User: A leucine on one of the target's loops sits amid a cluster of binder side chains. The target is a cupin type-2 domain-containing protein from Bacillota, possibly just one domain of it, and the binder is a nanobody.

Target: MIIVNADLVQSDNRPAVLLKTLFSEKDLDGGRAKFGVITIPPKTRVPLHGMGSHEEDEYSIVIKGSIIAGSNHQEYRMNVGDASLIPAGEEHWAYNDGDEECQIVWVLVKR

Starting binder: EVQLVESGGGLVQPGGSLRLSCAASGRSISDFDMGWFRQAPGQEREFVALIKSSDGSTDYSDSAKGRFTISRDNAKNTVYLQMNSLKPEDTGVYFCAAELPRGLYEQYWGQGTQVTVSS

Predicted starting complex, target first:
């Protein structure tokens, strides 16, 4: 008899910033929004280096863990229940400095 | 999905050189920003080098500038880190990472390769 504990088997998928899009523009006639969840592992920065930006307005709320969010040379700690609005084109970054994963519900809205 | 496997690590004397490779499978790396990071025991993972998918431009940490070179070969779906003039403080596990540079920056990471610089 050979026994393996599934929780001790390492996945072929390494820890990754996991993005799940739950709804997109295609789900509505004339739709303008994407809605989803992002999971950011411990000690992980998004983007990998420098700053990110996009043409959509980004609404988000932390539902698990915490995150440091940065924009315009300011840093903010966001805990569960904290929400942010990042206007289109604003450069930003996020860093999970904790020991557990951070989960954030996000909405990207086209202007 | 992208899977990343690093290789080329090992034990080297101070002043020596190593070439790390990161073989990707599942998707072409041509769409991804590719990076190298390292982690010493008890330290946070730190940025070493990045090469952008858009124009192939590169960026380096202060400690890597002038000594390390990141490059990519899209035909072989592989990213390299040439490390010269190695110092004991370069010791650590080196990780390859891929990031989709649009949207919300989906990321993939390798398992790492050990580099030890010691006399």
């Amino acid at each position: 008899m050979i026994i393996v504990n599934a929780d001790l088997v390492q996945s072929d998928n390494r820890p990754a910033v996991l993005l799940k899009t739950l709804f997109s523009e295609k789900d509505l006639d004339g739709g303008r929004a994407k809605f989803g969840v992002i999971t950011i592992p411990p000690k992980t920065r998004v983007p990998l280096h420098g700053m990110g930006s996009h043409e959509e307005d980004e609404y988000s709320i932390v539902i698990k863990g915490s995150i440091i969010a940065g924009s315009n040379h300011q840093e903010y700690r966001m805990n569960v229940g904290d929400a942010s609005l990042i206007p289109a084109g604003e450069e930003h970054w996020a860093y999970n400095d904790g020991d557990e994963e951070c989960q954030i519900v996000w909405v990207l809205v086209k202007r | 999905e992208v899977q990343l496997v690093e290789s080329g690590g090992g034990l080297v004397q101070p002043g020596g050189s190593l070439r790390l490779s990161c073989a990707a499978s599942g998707r072409s790396i041509s769409d991804f920003d590719m990076g190298w990071f390292r982690q010493a025991p008890g330290q946070e993972r730190e940025f070493v080098a990045l090469i952008k998918s858009s124009d192939g431009s590169t960026d380096y940490s202060d400690s890597a500038k002038g000594r390390f070179t990141i490059s990519r070969d899209n035909a072989k779906n592989t990213v390299y880190l040439q490390m010269n003039s190695l110092k004991p403080e370069d010791t650590g596990v080196y990780f390859c990472a891929a990031e989709l540079p649009r949207g919300l920056y989906e990321q993939y990471w390798g398992q790492g390769t050990q580099v030890t610089v010691s006399s």

How do they meet?

Model: Every structure and binding effect here is a computational prediction, with no experimental measurement behind it. Numbering runs sequentially along each chain, without an antibody scheme.

That leucine is the target's Leu48, surrounded by the binder's Phe37, Ala97, Glu99, Gln107 and Trp109. The binder's CDR3 loop also reaches the target's Val17, Leu19 and Trp106, while framework residues Glu44 and Arg45 make polar contacts around the target's Lys43 and Thr44. Each round edits the best binder so far, the working design, and is compared with it.

User: After Gln107Phe, in CDR3, does the binder attach better?

Model: No, it is predicted to attach far less well. Gln107 lies against the target's Val17 and Leu48, pairs backbones with Val17, and hydrogen-bonds to the backbone of the target's Arg45. With phenylalanine, no reliable binding pose emerges. The ring lacks glutamine's amide and may be too bulky, so Gln107 stays.

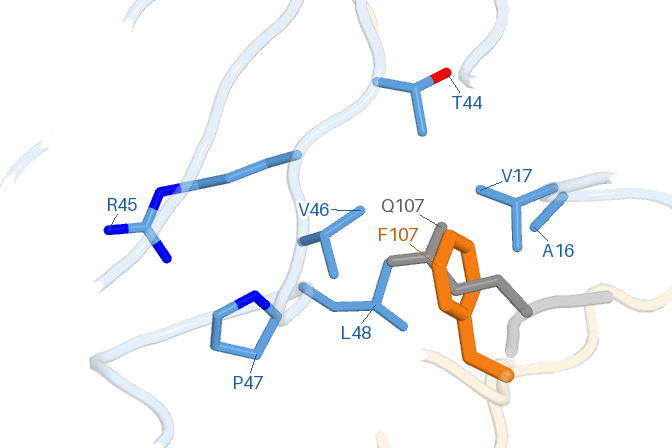
Gln107Phe near the target's Val17, Arg45 and Leu48, with the old side chain gray, the new one orange and target residues blue. In every panel, a dashed line is a polar contact in that particular model; the text follows the consensus of the predictions, so the two can differ.

User: Up, down or flat: binding after Gly103Ala+Tyr108Gln, both in CDR3?

Model: About flat, in the prediction. Gly103 grazes the target's His54, whereas alanine finds no consistent partner. Tyr108 brushes the target's Ala16, and glutamine only skims Arg14 through Ala16. Elsewhere, the binder's Tyr105 gains the target's Val17, but its Glu44 loses a salt bridge and its Leu104 some packing. These changes may offset each other, and neither edit is kept.

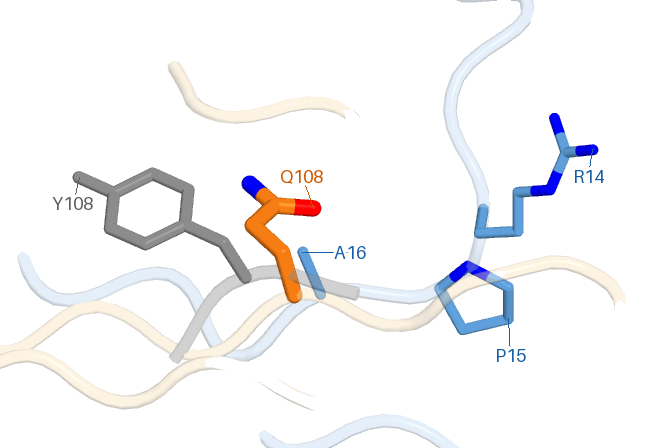
Tyr108Gln beside the target's Arg14, Pro15 and Ala16.

User: Does Tyr108Arg damage the interface?

Model: No, it is predicted to benefit binding, and it joins the working design. Where tyrosine brushes the target's Ala16, arginine runs lightly along Pro15 through Leu18. A long, flexible side chain may follow this stretch more easily, though such faint contacts do not really explain the gain.

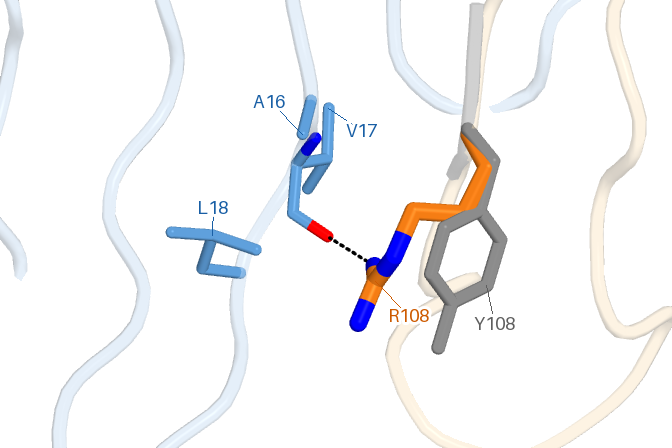
Tyr108Arg beside the target's Ala16, Val17 and Leu18.

User: Does the Ala97Ile variant, at the base of CDR3, lose affinity?

Model: Yes, predicted affinity falls sharply. Alanine's methyl group rests against the target's Leu48, and with isoleucine the complex has no dependable pose. The space around Leu48 probably cannot take a larger, branched side chain, even a hydrophobic one. Ala97 stays.

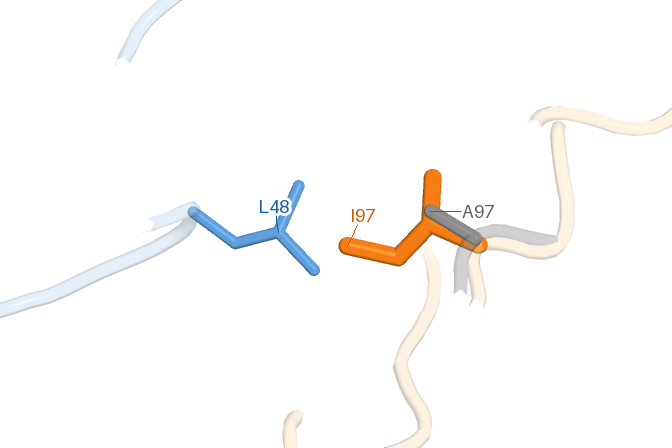
Ala97Ile, overlaid on the earlier pose, by the target's Leu48.

User: Does the binder attach better with Leu50Ile in CDR2?

Model: No, it is expected to attach about as before. Leucine only grazes the target's Leu48 and His49, while isoleucine settles against His49. Moving the branch point gives a closer contact without a clear benefit, so the working design is unchanged.

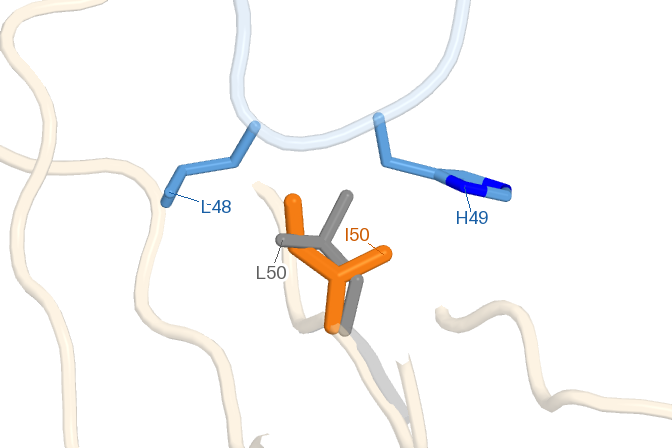
Leu50Ile near the target's Leu48 and His49.

User: Which way does binding go after Glu106Ile, in CDR3?

Model: Far down, as modelled. Glutamate lies against the target's Leu19, but isoleucine meets Asn13 instead. The binder's Glu44 also loses its salt bridge to the target's Lys43, and the binder's Arg45 its hydrogen bonds to Lys43 and Thr44. This suggests that the whole binder shifts, and the edit is dropped.

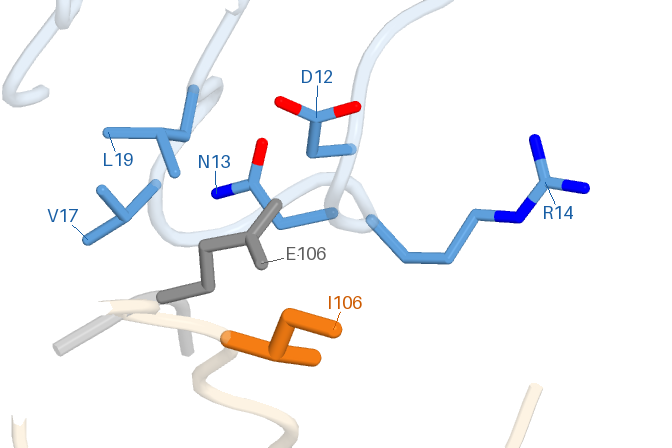
Glu106Ile with the target's Asn13, Val17 and Leu19.

User: Is Gln107Asn harmful to the interface?

Model: Yes, predicted binding suffers badly. Glutamine's contacts with the target's Val17, Arg45 and Leu48 give way to an uncertain pose. Asparagine keeps the amide but is one carbon shorter, so reach seems to matter as well as chemistry. Gln107 remains.

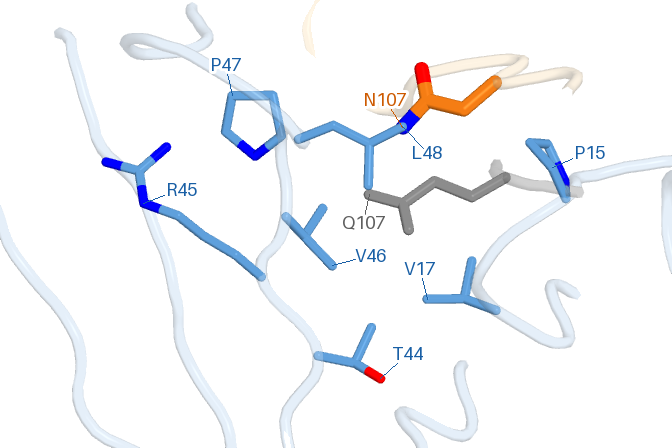
Gln107Asn near the target's Val17, Arg45 and Leu48.

User: Does Tyr105Asp, in CDR3, cost affinity?

Model: Yes, the computed loss is large. Tyrosine covers the target's Val46, Pro47 and Gly52 and hydrogen-bonds to the Ser53 backbone. Aspartate merely skims Val17, Ile38, Val46 and Pro47. A short, negatively charged side chain probably suits this largely nonpolar surface poorly, and it is not adopted.

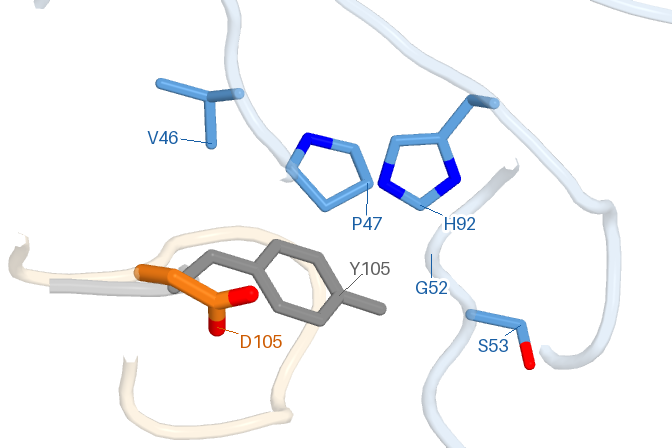
Tyr105Asp near the target's Val46, Pro47, Gly52 and Ser53.

User: Is attachment better after Leu50Ile+Gly103Ser?

Model: Yes, it is predicted to be better, and both edits enter the working design. Ile50 again rests on the target's His49. Ser103 keeps glycine's light touch on the target's His54 and adds one on Leu108. Since Leu50Ile alone changes little, the gain probably comes from serine or from the combination. Serine may steady the loop, but its slight contacts leave the reason open.

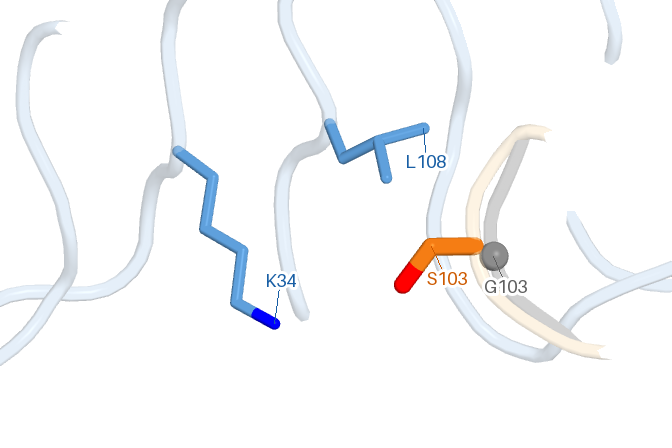
Gly103Ser with the target's Lys34 and Leu108.

User: Up, down or flat for Glu99Asp, in CDR3?

Model: Steeply down, by prediction. Glutamate lies along the target's Pro47 and Leu48 and hydrogen-bonds to the Leu48 backbone. Aspartate keeps the Leu48 contacts but loses Pro47. The binder's Ala97 also leaves Leu48, and its Arg45 lets go of the target's Lys43 and Thr44. Holding the bond with a shorter side chain may pull the binder out of position, so Glu99 stays.

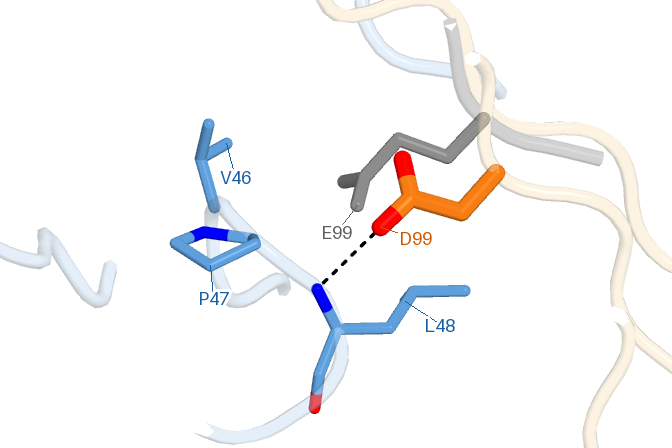
Glu99Asp beside the target's Val46, Pro47 and Leu48.

User: Does Leu104Asn+Tyr105Phe, in CDR3, damage the interface?

Model: Yes, binding is expected to suffer. Leu104 nestles against the target's Leu19 and Trp106, while asparagine makes no lasting contact. Phe105 lacks tyrosine's hydrogen bond to the target's Ser53 and trades Pro47 and Gly52 for Val17 and Leu19, keeping Val46. The binder's Glu106 loses Leu19 too. Either edit could be responsible, and neither is kept.

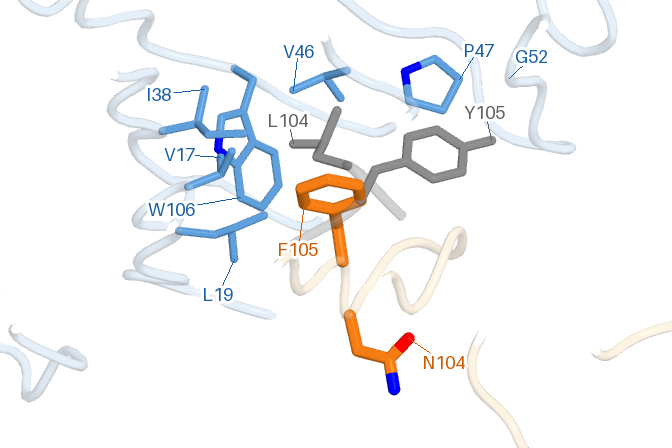
Leu104Asn+Tyr105Phe among the target's Val17, Leu19, Val46 and Trp106.

User: Does the Gln107Trp variant lose affinity?

Model: Yes, heavily, according to the prediction. Glutamine fits between the target's Val17 and Leu48, but tryptophan yields no trustworthy pose. As with phenylalanine, a large ring seems unable to replace a slender side chain with a polar tip. Gln107 is retained.

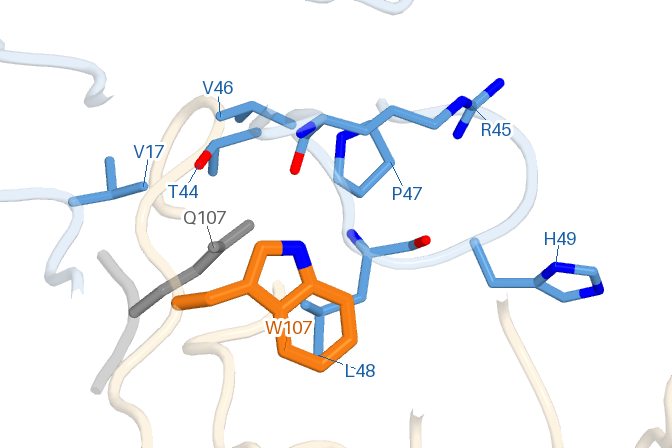
Gln107Trp, overlaid on the earlier pose, near the target's Val17, Arg45 and Leu48.

User: Does the binder attach better after Leu104Gly?

Model: No, modelled attachment is much weaker. Leucine's packing against the target's Leu19 and Trp106 disappears, and glycine only brushes Val17, Val46 and Pro47. The binder's Tyr105 moves from Pro47 to Leu19, its Glu106 loses Leu19, and its Arg45 loses the bond to the target's Thr44. Removing the side chain probably both uncovers a hydrophobic patch and loosens the loop. Leu104 stays.

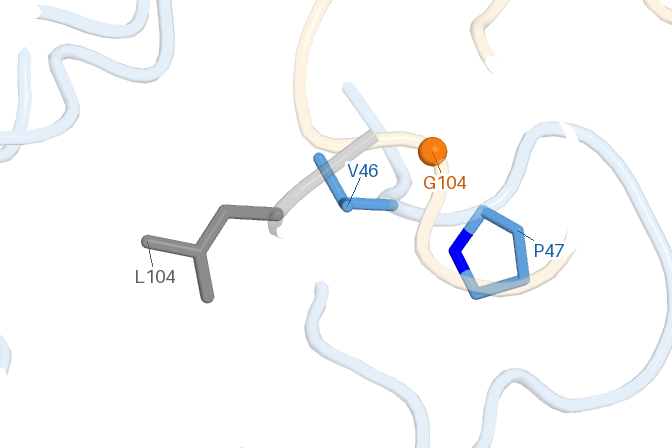
Leu104Gly, with the old binder overlaid on the new pose, near the target's Val46 and Pro47.

User: And Leu104Ala: up, down or flat?

Model: Down in the prediction, though less than with glycine. Alanine just reaches the target's Leu19, Ile38 and Val46, without leucine's hold on Trp106, and the binder's Glu106 again loses Leu19. This patch seems to need a sizeable hydrophobic side chain, so the working design keeps leucine.

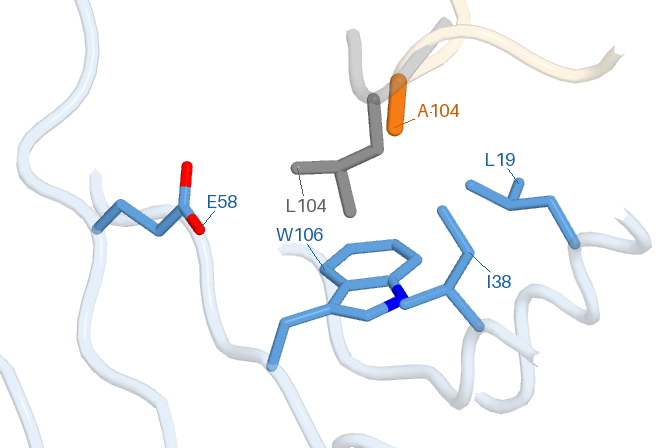
Leu104Ala near the target's Leu19, Ile38 and Trp106.

User: Does Gln107Ser hurt the interface?

Model: Yes, computed binding suffers greatly. Serine hydrogen-bonds to the target's Val17 backbone but gives up glutamine's packing and its bond to the target's Arg45. The binder's Arg108 gains a salt bridge to the target's Asp12, and its Trp109 meets Ala16. Meanwhile, the binder's Ala97 leaves Leu48 and its Arg45 releases Lys43 and Thr44. The new contacts apparently cannot make up for those lost, and the edit is set aside.

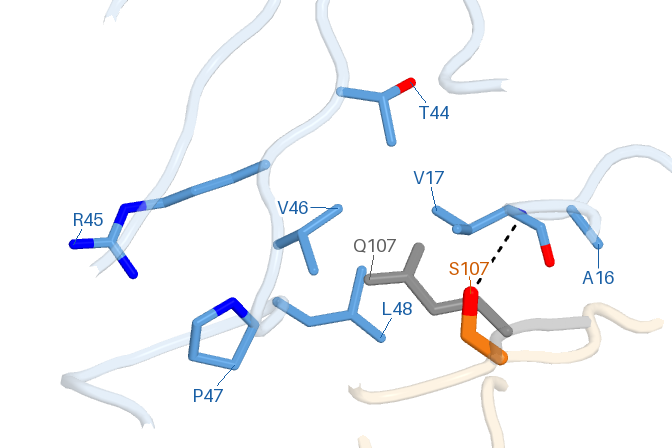
Gln107Ser near the target's Val17, Arg45 and Leu48.

User: Is affinity lost with Ala98Pro, in CDR3?

Model: Yes, a large loss is predicted. Alanine only grazes the target's Leu48, yet proline leaves the pose unresolved. Proline restricts the backbone and removes its amide hydrogen, which may distort the strand carrying the binder's Ala97 and Glu99. Ala98 stays.

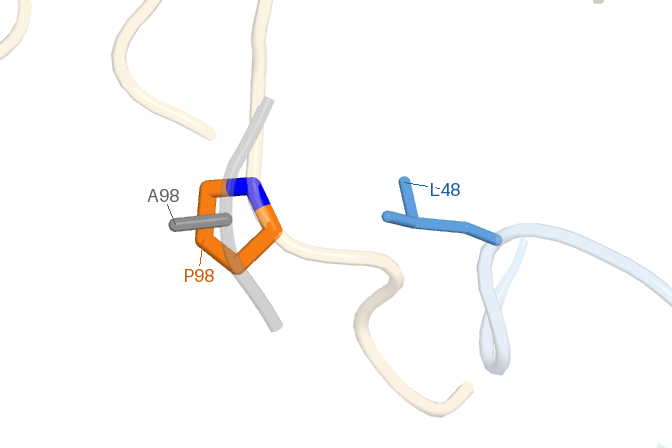
Ala98Pro, overlaid on the earlier pose, by the target's Leu48.

User: Does the binder attach better after Tyr105Arg?

Model: Yes, it is predicted to attach better, so Arg105 is carried forward. Arginine keeps tyrosine's packing on the target's Val46 and Pro47 but loses Gly52 and the Ser53 hydrogen bond, so contacts alone do not explain the gain. Its long chain may cover the nonpolar surface while its positive charge suits the surroundings. That would fit aspartate's poor showing, although no salt bridge appears.

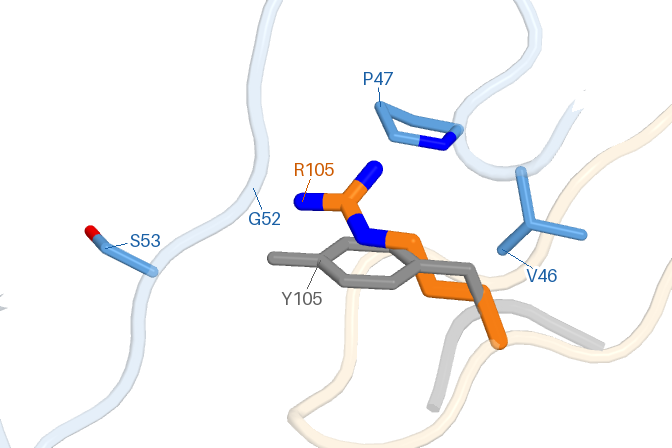
Tyr105Arg near the target's Val46, Pro47, Gly52 and Ser53.

User: Up, down or flat: binding after Glu99Phe?

Model: Far down, as computed. Glutamate lies along the target's Pro47 and Leu48, whereas phenylalanine produces no convincing pose. Its ring cannot hydrogen-bond to the Leu48 backbone and may crowd the loop. Together with the aspartate result, this suggests that both length and a polar tip matter. Glu99 stays.

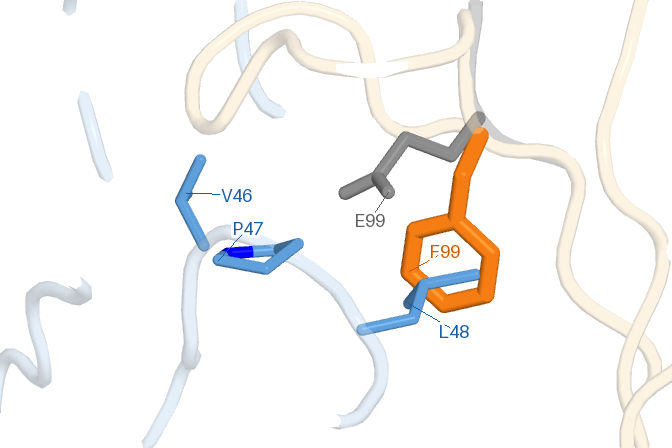
Glu99Phe, overlaid on the earlier pose, near the target's Val46, Pro47 and Leu48.

User: Which design comes out best overall?

Model: The one carrying Leu50Ile+Gly103Ser+Tyr105Arg+Tyr108Arg, which is predicted to bind far better than the start, with a confidently modelled interface. In this complex, Ser103 rests against the target's His54 and hydrogen-bonds to Glu56, and the binder's Leu4 and Gln111 reach the target's Arg14.

Final binder: EVQLVESGGGLVQPGGSLRLSCAASGRSISDFDMGWFRQAPGQEREFVAIIKSSDGSTDYSDSAKGRFTISRDNAKNTVYLQMNSLKPEDTGVYFCAAELPRSLREQRWGQGTQVTVSS

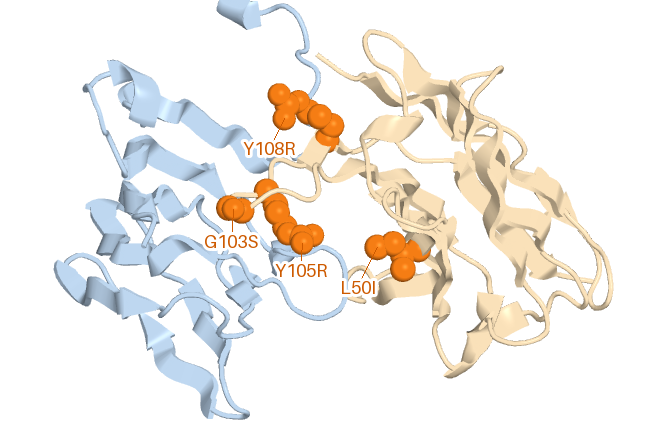
The whole final complex, with the target pale blue, the binder pale orange and side chains that differ from the start as orange spheres.

User: What does this target want from a binder?

Model: The predictions favor a close fit around the target's Leu48: a small Ala97, with Ala98 beside it, and the long, polar Glu99 and Gln107 bonding to the target's backbone. They also favor hydrophobic Leu104 against the target's Leu19 and Trp106, with Glu106 alongside. The binder's Phe37 and Trp109 complete the packing on Leu48, and its Glu44 and Arg45 hold the target's Lys43 region, although these framework positions are not varied here.

Predicted gains come from around that core, with arginine at binder positions 105 and 108, and serine at 103 together with isoleucine at 50. The predictions argue against rings or shorter side chains at 99 and 107, added bulk at 97, proline at 98, small side chains at 104, aspartate at 105 and isoleucine at 106.